# Redesigning an antibody Fv against galactosyldiacylglycerol synthase

Target, bacterial galactosyldiacylglycerol synthase (possibly one domain of it): MEVRISDKATGASIGSVSREEFQFLVNQLEEESSTDADYFIDTATIDMLEDNGGSAMLVAILRAAVGESEGIDISWQQT

Starting antibody, heavy (H:) then light (L:) variable domain, each numbered sequentially from its own first residue: VH: EVQLLESGGGLVQPGGSLRLSCAASGLTFSNYSMTWVRQAPGKGLEWVSGISRSGSRTYYADSVKGRFTISRDNSKNTLYLQMNSLRAEDTAVYYCAKLSIYRGYIAYWGQGTLVTVSS VL: DIQMTQSPSSLSASVGDRVTITCRSSQGNSRRLAWYQQKPEKAPQSLIYAASKLASGVPSRFSGSGSGTDFTLTISNLQPEDFATYYCQQAYYLTITFGGGTKVEIK

A model of the two together, with the target as the first chain:
Amino acid sequence: MEVRISDKATGASIGSVSREEFQFLVNQLEEESSTDADYFIDTATIDMLEDNGGSAMLVAILRAAVGESEGIDISWQQT
Amino acid sequence: EVQLLESGGGLVQPGGSLRLSCAASGLTFSNYSMTWVRQAPGKGLEWVSGISRSGSRTYYADSVKGRFTISRDNSKNTLYLQMNSLRAEDTAVYYCAKLSIYRGYIAYWGQGTLVTVSS
Amino acid sequence: DIQMTQSPSSLSASVGDRVTITCRSSQGNSRRLAWYQQKPEKAPQSLIYAASKLASGVPSRFSGSGSGTDFTLTISNLQPEDFATYYCQQAYYLTITFGGGTKVEIK
């Protein structure tokens, strides 16, 4: 069972991760509150994910998607 | 209700040491990154140090690097700052604070503890 | 290292005024820019995060905006309790940089 992650603004696919990898991501981003309207990913967020034990796959697809930009908003869909 | 309570401040001579503690309550302490911020009398805020929720990563301002050590004990819900080789310019109120890494801001501040470094 | 330039360093205003405080960040990341209020002899309190989002319990007369490297805090209809010092802040992971502060005094 996989979760597809996309750039929210463009709809472009960033990649797919396992259900466990996605749950890790959500847990890291909602550390204070689940009421935030969007998931914004930048290099500082990715560094946090890596330091907290994020998988190589998760870290790699997010780094590639952010690239040189300030960051991206992401969306997801179970497949 | 989240509460952060600093202790361990006081008067110390230059070259001396102090250990600050910050007792946290009203939150699951091990879920959150923590930081120390200081404010010299009549001056602005200065970031001192930050620590990841597990304690595996620590970062320091250049002004304190090599002299100060941030640490935490998640079983006691306590944040620490060991301050060695103290200088007059370290005189400040020291705030314990909860950092939201994802949101990039300090969500909660302690009341502060005064450290005075003077002959 | 991120450099933060905040202006003015102080200002005087009357109750009911609209005041604007500016902050320039050398790295310009709106999602990581925050504002704090500090009253005399008190700890700072969060006002705004992500450049424009109000922290919990903050009155709507406070607003933030900005793009690129330039950010503003605006207080509409200034109240007596808004007499304080205001700080902008930029963060990256576990590191933080504060602006120099703006003291808002009542005329």

Everything below, structures and outcomes alike, was computed by a model that scores interfaces; nothing was measured.

## Round 1: H:Tyr32Asn, H:Ser52Asn, H:Arg103Leu

Binding verdict, asparagine in place of H:Tyr32 (CDR-H1) and H:Ser52 (CDR-H2), with leucine in place of H:Arg103 (CDR-H3): predicted to improve, so the trio became the new baseline. H:Tyr32 had packed on target Glu31 and hydrogen-bonded to its backbone; H:Asn32 made no steady contact. H:Asn52 only grazed target Asp51, where H:Ser52 had touched nothing. H:Arg103 had paired with target Asp36 and hydrogen-bonded to the backbone of target Ser33, whereas H:Leu103 packed on target Glu32. Elsewhere, the backbone of L:Ser30 gained a hydrogen bond to target Glu70, and H:Ser100 lost its packing on target Glu32. On balance contacts were lost, so they don't explain the gain.

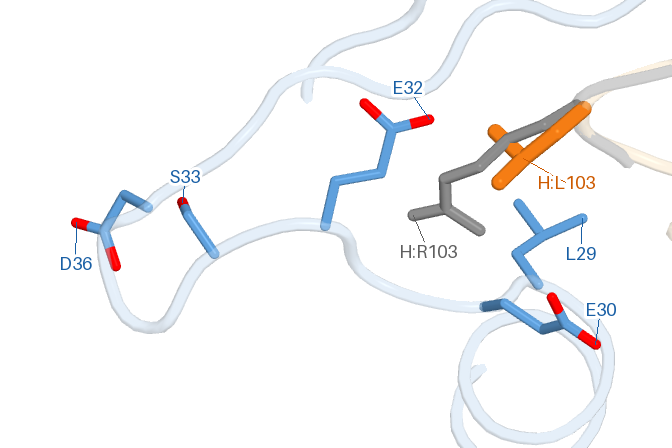
Leucine (orange) in place of H:Arg103 (gray), with target Leu29, Glu30, Glu32, Ser33 and Asp36 in blue. Dashes in these pictures mark polar contacts in a single prediction; the text goes by what most predictions agree on, which may be fewer bonds.

## Round 2: H:Arg57His, L:Ser30Arg, L:Tyr93Ile

For histidine in place of H:Arg57 (CDR-H2), arginine in place of L:Ser30 (CDR-L1) and isoleucine in place of L:Tyr93 (CDR-L3), the predicted outcome was a large loss of affinity, and the baseline stayed. In the baseline, H:Arg57 packed on target Asp51 and formed a salt bridge with it. L:Tyr93 hydrogen-bonded to the same aspartate and packed on target Asp47, Met48 and Asp51, while the L:Ser30 backbone held target Glu70. The model found no arrangement of the variant it could trust, so there are no new contacts to compare. One plausible factor is that isoleucine's side chain cannot hydrogen-bond to Asp51.

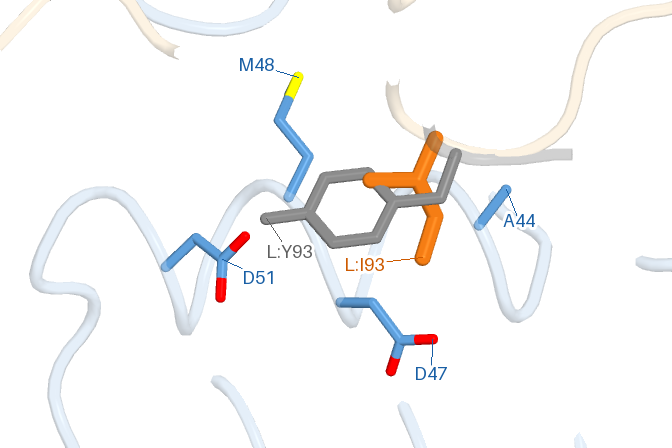
Isoleucine in place of L:Tyr93, near target Ala44, Asp47, Met48 and Asp51.

## Round 3: H:Tyr102His, L:Asn29Arg

With histidine in place of H:Tyr102 (CDR-H3) and arginine in place of L:Asn29 (CDR-L1), engagement with the target was predicted to intensify, and the pair joined the baseline. H:Tyr102 had packed on target Leu29 and hydrogen-bonded to the backbone of Phe40. H:His102 packed on target Leu29, Asp38 and Thr45, with hydrogen bonds to Thr45 and the backbone of Asp38. L:Asn29 had contacted target Asp42 and Glu70; L:Arg29 made no steady contact. H:Leu103 and L:Lys53 both picked up target Asp38, the latter by a salt bridge, though L:Tyr93 stopped packing on Asp51. The smaller, polar histidine may suit this mixed pocket, but the round did not separate the two mutations.

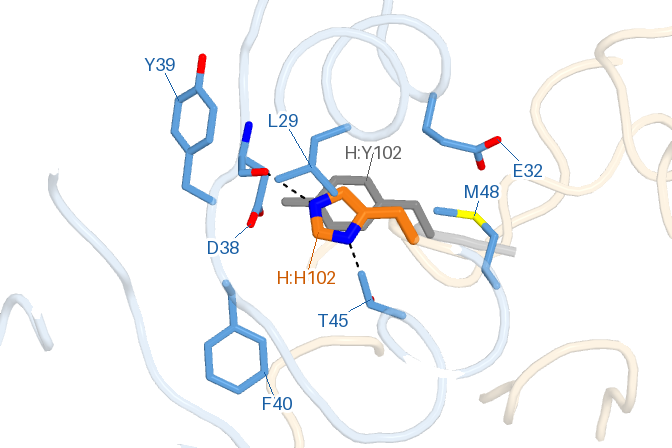
Histidine in place of H:Tyr102, with target Leu29, Glu32, Asp38, Tyr39, Phe40, Thr45 and Met48.

## Round 4: H:His102Tyr, L:Ala91Leu

Tyrosine in place of H:His102, returning the starting residue, was evaluated together with leucine in place of L:Ala91 (CDR-L3), and the predicted call was unfavorable; the baseline stood. H:Tyr102 lost both the packing on target Thr45 and the hydrogen bond to it. It kept Leu29 and the backbone of Asp38, and added Glu32 and the backbone of Phe40. Position L:91 had no steady contact before or after. H:Leu103 let go of target Asp38, while L:Arg32 gained Phe40 and L:Tyr93 gained Asp51. Losing the polar contact with Thr45 may have contributed.

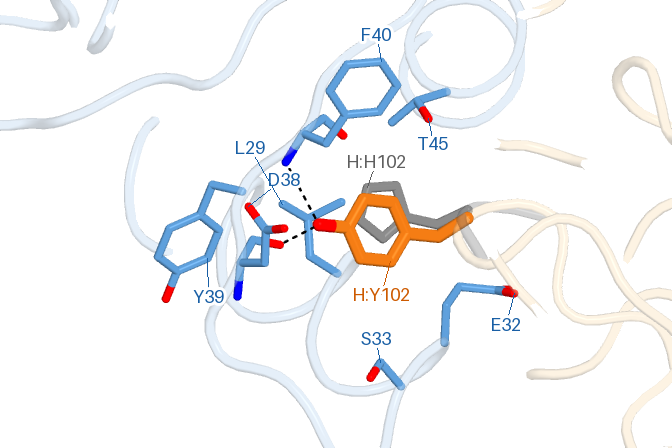
Tyrosine in place of H:His102, with target Leu29, Glu32, Ser33, Asp38, Tyr39, Phe40 and Thr45.

## Round 5: H:Lys98Tyr, H:Ile101Met, L:Tyr92Val

Tyrosine in place of H:Lys98, methionine in place of H:Ile101 (both CDR-H3) and valine in place of L:Tyr92 (CDR-L3) had a clear predicted consequence for complex formation: a large loss. The baseline was kept. There, H:Lys98 had no steady contact and H:Ile101 packed on target Met48. L:Tyr92 hydrogen-bonded to target Thr43 and Asp47 and packed on Thr43 and Ala44. The variant's pose was too uncertain to read, which leaves the cause open.

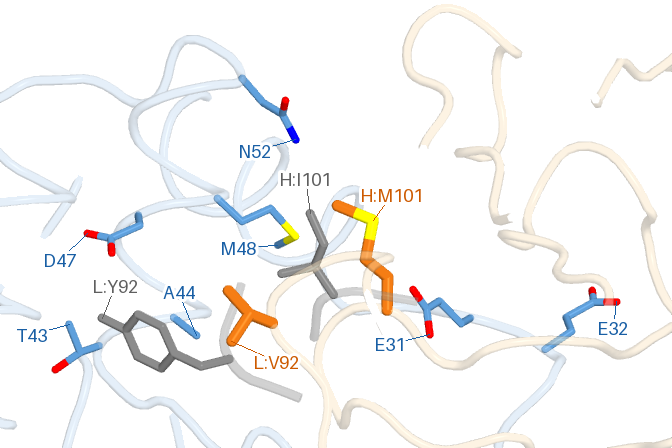
Methionine in place of H:Ile101 and valine in place of L:Tyr92, with target Glu31, Glu32, Thr43, Ala44, Asp47, Met48 and Asn52.

## Round 6: H:Asn31Asp, H:Ser100Lys, H:His102Tyr

Binding verdict, aspartate in place of H:Asn31 (CDR-H1), lysine in place of H:Ser100 and tyrosine in place of H:His102 (both CDR-H3): predicted to worsen, with no change of baseline. Neither H:Asn31 nor H:Ser100 had a steady contact. H:Asp31 now sat near target Glu31, a like charge, and H:Lys100 made only marginal contact with Glu32. H:Tyr102 kept Leu29, Thr45 packing and the Asp38 backbone, and added Glu32, Ser33 and the Phe40 backbone, but lost its hydrogen bond to Thr45. L:Tyr93 gained packing on target Asp51 as H:Leu103 lost Asp38. Repulsion between the two acids may have played a part.

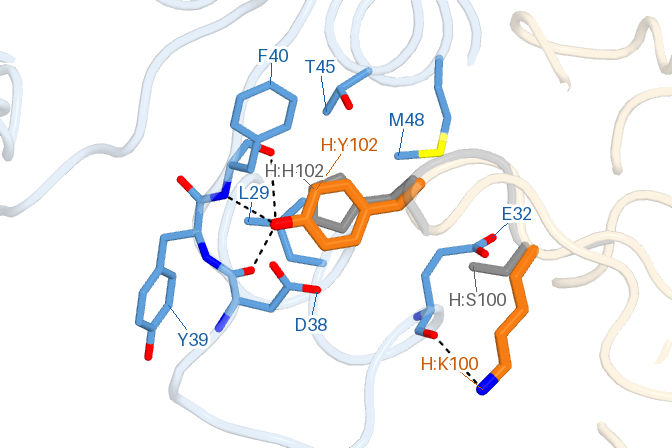
Tyrosine in place of H:His102 and lysine in place of H:Ser100, with target Leu29, Glu32, Asp38, Tyr39, Phe40, Thr45 and Met48.

## Round 7: H:Asn31Asp, H:Ser100Lys

For aspartate in place of H:Asn31 and lysine in place of H:Ser100, this time with H:His102 left alone, the predicted outcome was no real change in affinity; the baseline remained. H:Lys100 formed a salt bridge with target Asp36, packed on it and Glu31, and hydrogen-bonded to the Glu31 backbone. H:Asp31 lay near target Glu32, again a like charge, which may have offset that gain. Around target Asp38, L:Arg32 gained a salt bridge as L:Lys53 lost one. Only residue H:102 distinguishes this variant from the previous round's, so in this setting the predicted penalty there traces to tyrosine.

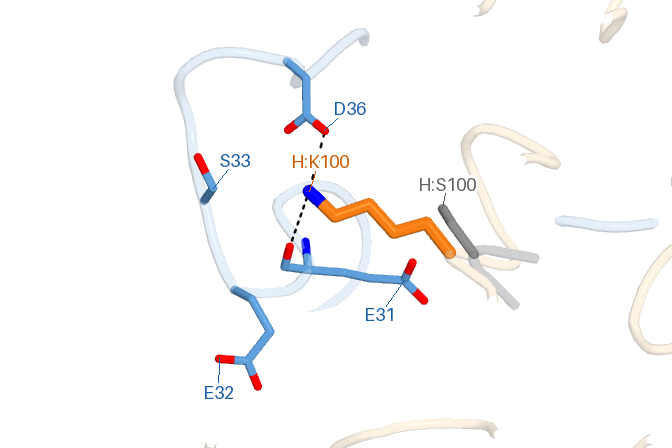
Lysine in place of H:Ser100, with target Glu31, Glu32, Ser33 and Asp36.

## Round 8: H:Ser100Lys, L:Arg29Asn

With lysine in place of H:Ser100 and asparagine in place of L:Arg29, engagement with the target was predicted to remain steady, and the baseline was retained. H:Lys100 merely brushed target Leu29 and Glu31, without the salt bridge seen a round earlier. L:Asn29 recovered a hydrogen bond to target Asp42, where L:Arg29 had no steady contact. H:His102 exchanged its hydrogen bond to Thr45 for one to the Phe40 backbone, and L:Tyr93 packed on Asp51. These modest trades fit a flat result.

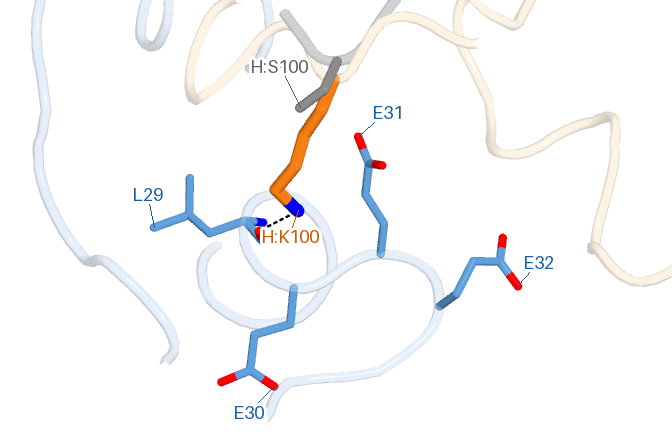
Lysine in place of H:Ser100, with target Leu29, Glu30, Glu31 and Glu32.

## Round 9: H:Asn31Leu, H:Arg53Thr

Leucine in place of H:Asn31 and threonine in place of H:Arg53 (CDR-H2) were evaluated together, and the predicted call was unfavorable; the baseline held. H:Leu31 packed on target Glu31, where H:Asn31 had touched nothing steadily. H:Arg53 had packed on target Asn52; H:Thr53 hydrogen-bonded to it instead. New contacts also appeared from H:Lys98, H:Tyr108 and L:Tyr49, so the tally doesn't account for the decline. A greasy leucine against a charged glutamate is a poor chemical match, which may be part of it.

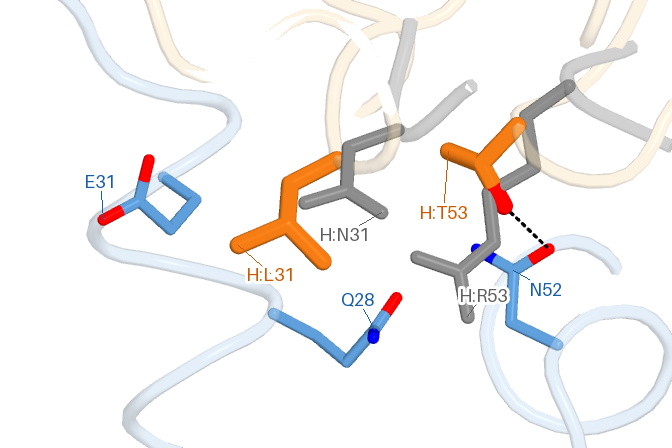
Threonine in place of H:Arg53 and leucine in place of H:Asn31, with target Gln28, Glu31 and Asn52.

## Round 10: H:Lys98Tyr, H:Ile101Val

Tyrosine in place of H:Lys98 and valine in place of H:Ile101 had little predicted consequence for complex formation: no meaningful difference, and no new baseline. H:Tyr98 skimmed target Glu31 and Ser33. H:Val101 preserved the packing on target Met48, as might be expected of a similar, slightly smaller hydrophobic side chain. L:Tyr93 gained packing on Asp51, while H:His102 lost it on Thr45.

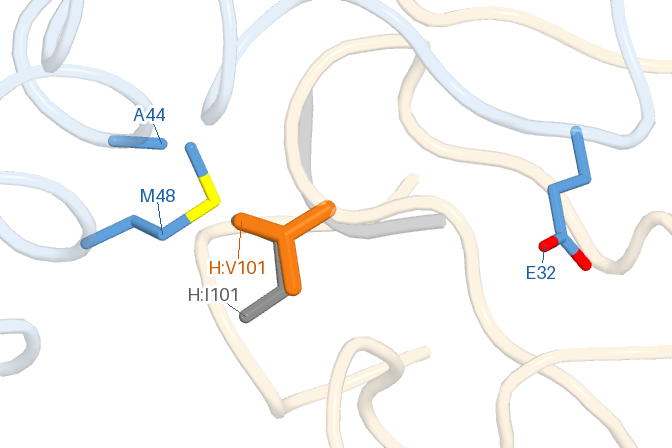
Valine in place of H:Ile101, with target Glu32, Ala44 and Met48.

## Round 11: L:Arg31Gln, L:Tyr92Ile

Binding verdict, glutamine in place of L:Arg31 (CDR-L1) and isoleucine in place of L:Tyr92: predicted to worsen badly, leaving the baseline untouched. L:Arg31 had packed on target Phe40 and formed a salt bridge with Asp73. L:Tyr92 had held Thr43, Ala44 and Asp47. No reliable pose emerged for the variant, but uncharged glutamine cannot replace the salt bridge, a likely contributor.

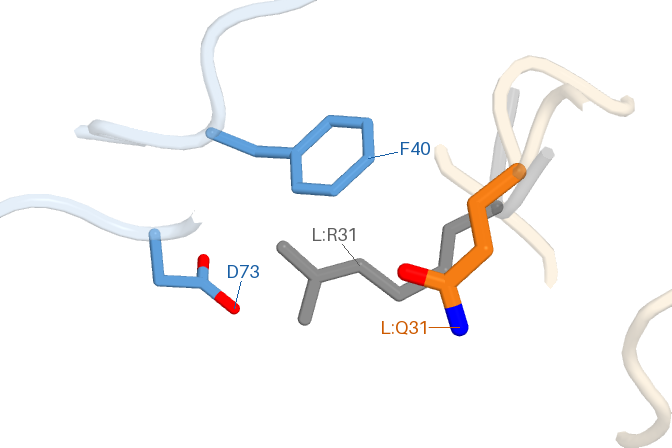
Glutamine in place of L:Arg31, laid onto the earlier design's pose, with target Phe40 and Asp73.

## Round 12: H:Ser100Gly, L:Ser30Ala, L:Tyr93Trp

For glycine in place of H:Ser100, alanine in place of L:Ser30 and tryptophan in place of L:Tyr93, the predicted outcome was a large loss of affinity, and the baseline stayed. L:Trp93 still packed on target Met48 and Asp51, but gave up Asp47 and the hydrogen bond to Asp51. H:Gly100 barely met Glu31, and L:Ala30 lost a marginal touch on Glu70. L:Lys53 dropped its salt bridge with Asp38, and L:Tyr92 its hydrogen bond to Thr43. The missing Asp51 hydrogen bond is a reasonable suspect, though not an isolated one.

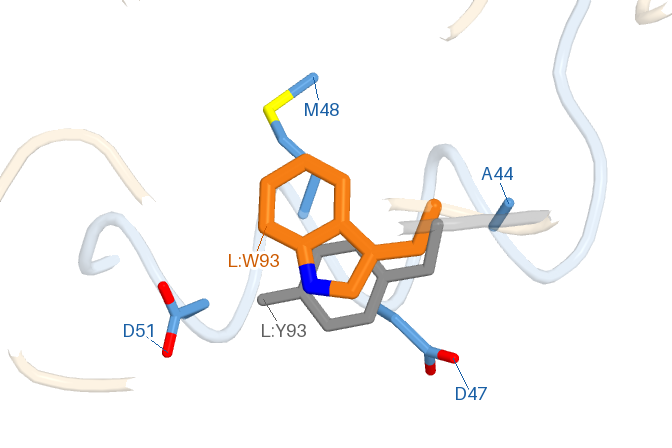
Tryptophan in place of L:Tyr93, with target Ala44, Asp47, Met48 and Asp51.

## Round 13: L:Tyr49His, L:Tyr92Thr

With histidine in place of L:Tyr49 (framework) and threonine in place of L:Tyr92, engagement with the target was predicted to intensify, and both mutations entered the baseline. L:Tyr49 had scarcely reached target Asp36, and L:His49 made no steady contact. L:Thr92 abandoned everything L:Tyr92 had held on Thr43, Ala44 and Asp47. The one listed gain was L:Tyr93 packing on Asp51. The contacts don't explain the improvement, but they suggest that those of L:Tyr92 were dispensable.

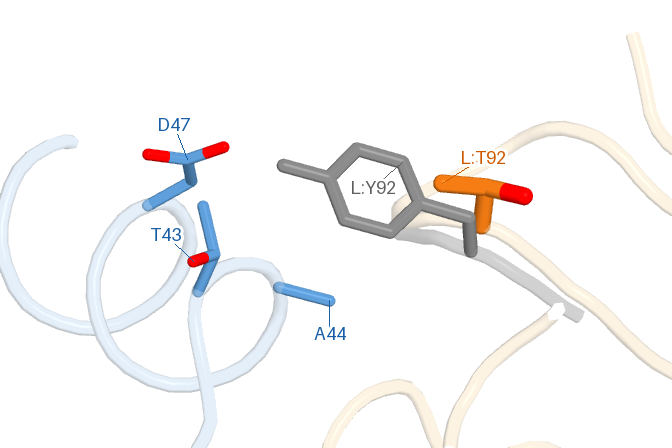
Threonine in place of L:Tyr92, with target Thr43, Ala44 and Asp47.

## Round 14: H:Arg53Asn, H:Arg57Ser

Asparagine in place of H:Arg53 and serine in place of H:Arg57 were evaluated as a pair, and the predicted call was unfavorable; the baseline stood. H:Arg53 had packed on target Asn52 and hydrogen-bonded to its backbone; H:Asn53 hardly touched it. H:Ser57 kept a hydrogen bond to target Asp51 but, being uncharged, not the salt bridge, a probable part of the cost. H:Ser100 and the H:His102 backbone also lost hydrogen bonds to Glu32.

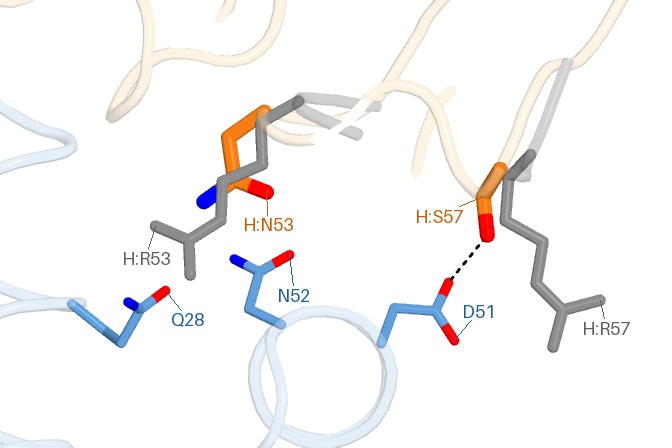
Asparagine in place of H:Arg53 and serine in place of H:Arg57, with target Gln28, Asp51 and Asn52.

## Round 15: H:Ile101Trp, L:His49Tyr

Tryptophan in place of H:Ile101 and tyrosine in place of L:His49 had a marked predicted consequence for complex formation: a large loss, with the baseline unchanged. H:Ile101 had packed on target Met48, with a backbone hydrogen bond to Glu32; H:Trp101 made only slight contact with Glu30 and Met48. The whole pose shifted. H:Arg57 gave up its packing on Asp51 and H:Ser100 its hydrogen bond to Glu32, despite new contacts to Glu30, Glu31 and Asn52. Tryptophan's bulk may not fit here. L:49 had no steady contact either way.

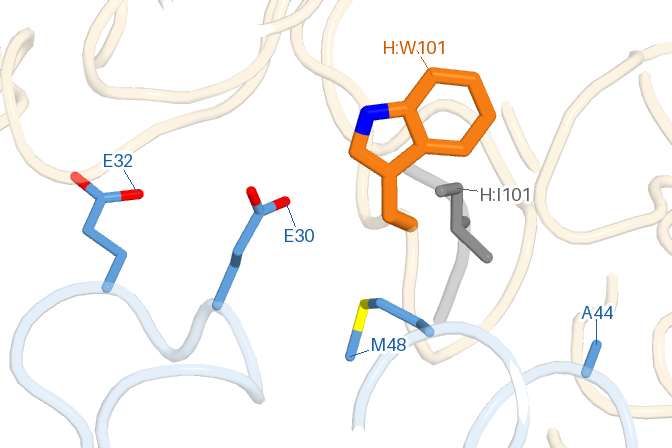
Tryptophan in place of H:Ile101, with target Glu30, Glu32, Ala44 and Met48.

## Round 16: H:Leu99Lys, H:Leu103Ile, L:Ser30Tyr

Binding verdict, lysine in place of H:Leu99, isoleucine in place of H:Leu103 (both CDR-H3) and tyrosine in place of L:Ser30: predicted to worsen severely, so the baseline was kept. H:Leu99 had only grazed target Glu32, H:Leu103 had packed on Ser33 and Asp38, and L:Ser30 had packed on and hydrogen-bonded to Glu70. The variant had no dependable pose, so the contacts cannot say which mutation did the damage.

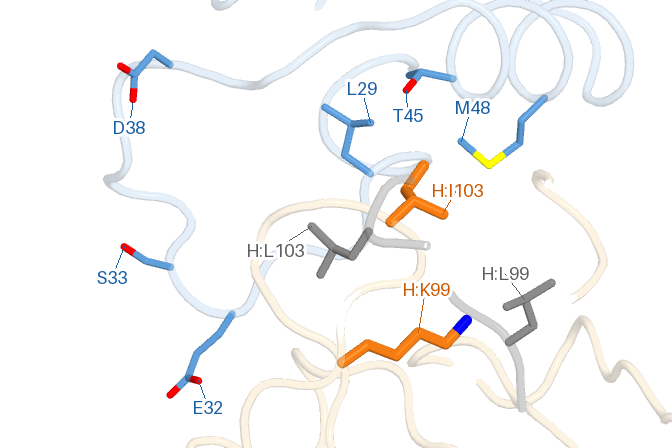
Isoleucine in place of H:Leu103 and lysine in place of H:Leu99, with target Leu29, Glu32, Ser33, Asp38, Thr45 and Met48.

## The overall best

The best design was the one from round 13, predicted to bind far better than the start. It carries H:Asn32, H:Asn52, H:His102, H:Leu103, L:Arg29, L:His49 and L:Thr92.

Best design, heavy then light domain: VH: EVQLLESGGGLVQPGGSLRLSCAASGLTFSNNSMTWVRQAPGKGLEWVSGINRSGSRTYYADSVKGRFTISRDNSKNTLYLQMNSLRAEDTAVYYCAKLSIHLGYIAYWGQGTLVTVSS VL: DIQMTQSPSSLSASVGDRVTITCRSSQGRSRRLAWYQQKPEKAPQSLIHAASKLASGVPSRFSGSGSGTDFTLTISNLQPEDFATYYCQQATYLTITFGGGTKVEIK

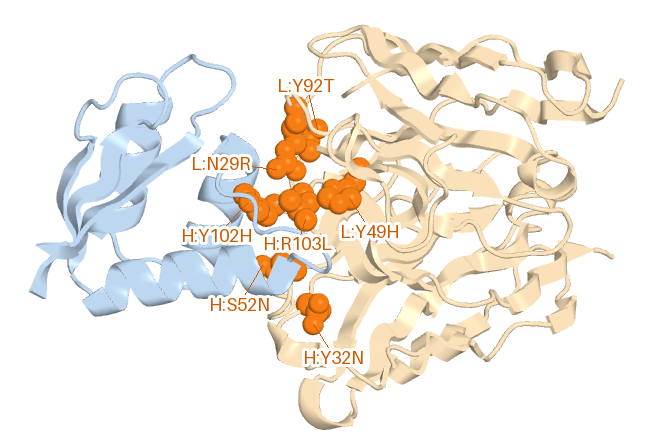
The whole final complex, target pale blue and binder pale orange, with side chains that differ from the start as orange spheres.

## What this target wants from a binder

The target's surface here is rich in acids, and the predictions favor answering them with well-placed arginines: H:Arg57 at Asp51, L:Arg31 at Asp73, and L:Arg32 at Asp38. Replacements at the first two always accompanied predicted losses, though never alone; L:Arg32 was not varied. Positive charge was no universal remedy, since leucine in place of H:Arg103 arrived with a gain and lysine at H:100 was neutral in two pairings.

Between the acids, the predictions favor a mid-sized aliphatic residue at H:101 against Met48. Isoleucine and valine were tolerated, whereas methionine and tryptophan came with large losses. L:93 appears to want tyrosine, which both packs and hydrogen-bonds around Asp51; isoleucine and tryptophan each coincided with steep declines. Histidine is the better-supported choice at H:102, because tyrosine there accounted for the difference between two otherwise identical variants.

L:Ser30 is best left alone for now, as every set that changed it fell sharply, though other mutations were always present. Threonine at L:92 shows that shedding contacts can accompany a predicted gain, so contact count alone is a poor guide. The things to avoid are neutralizing the key arginines, putting bulk at H:101, and placing leucine at H:31 beside Glu31, all with the doubt that paired mutations leave.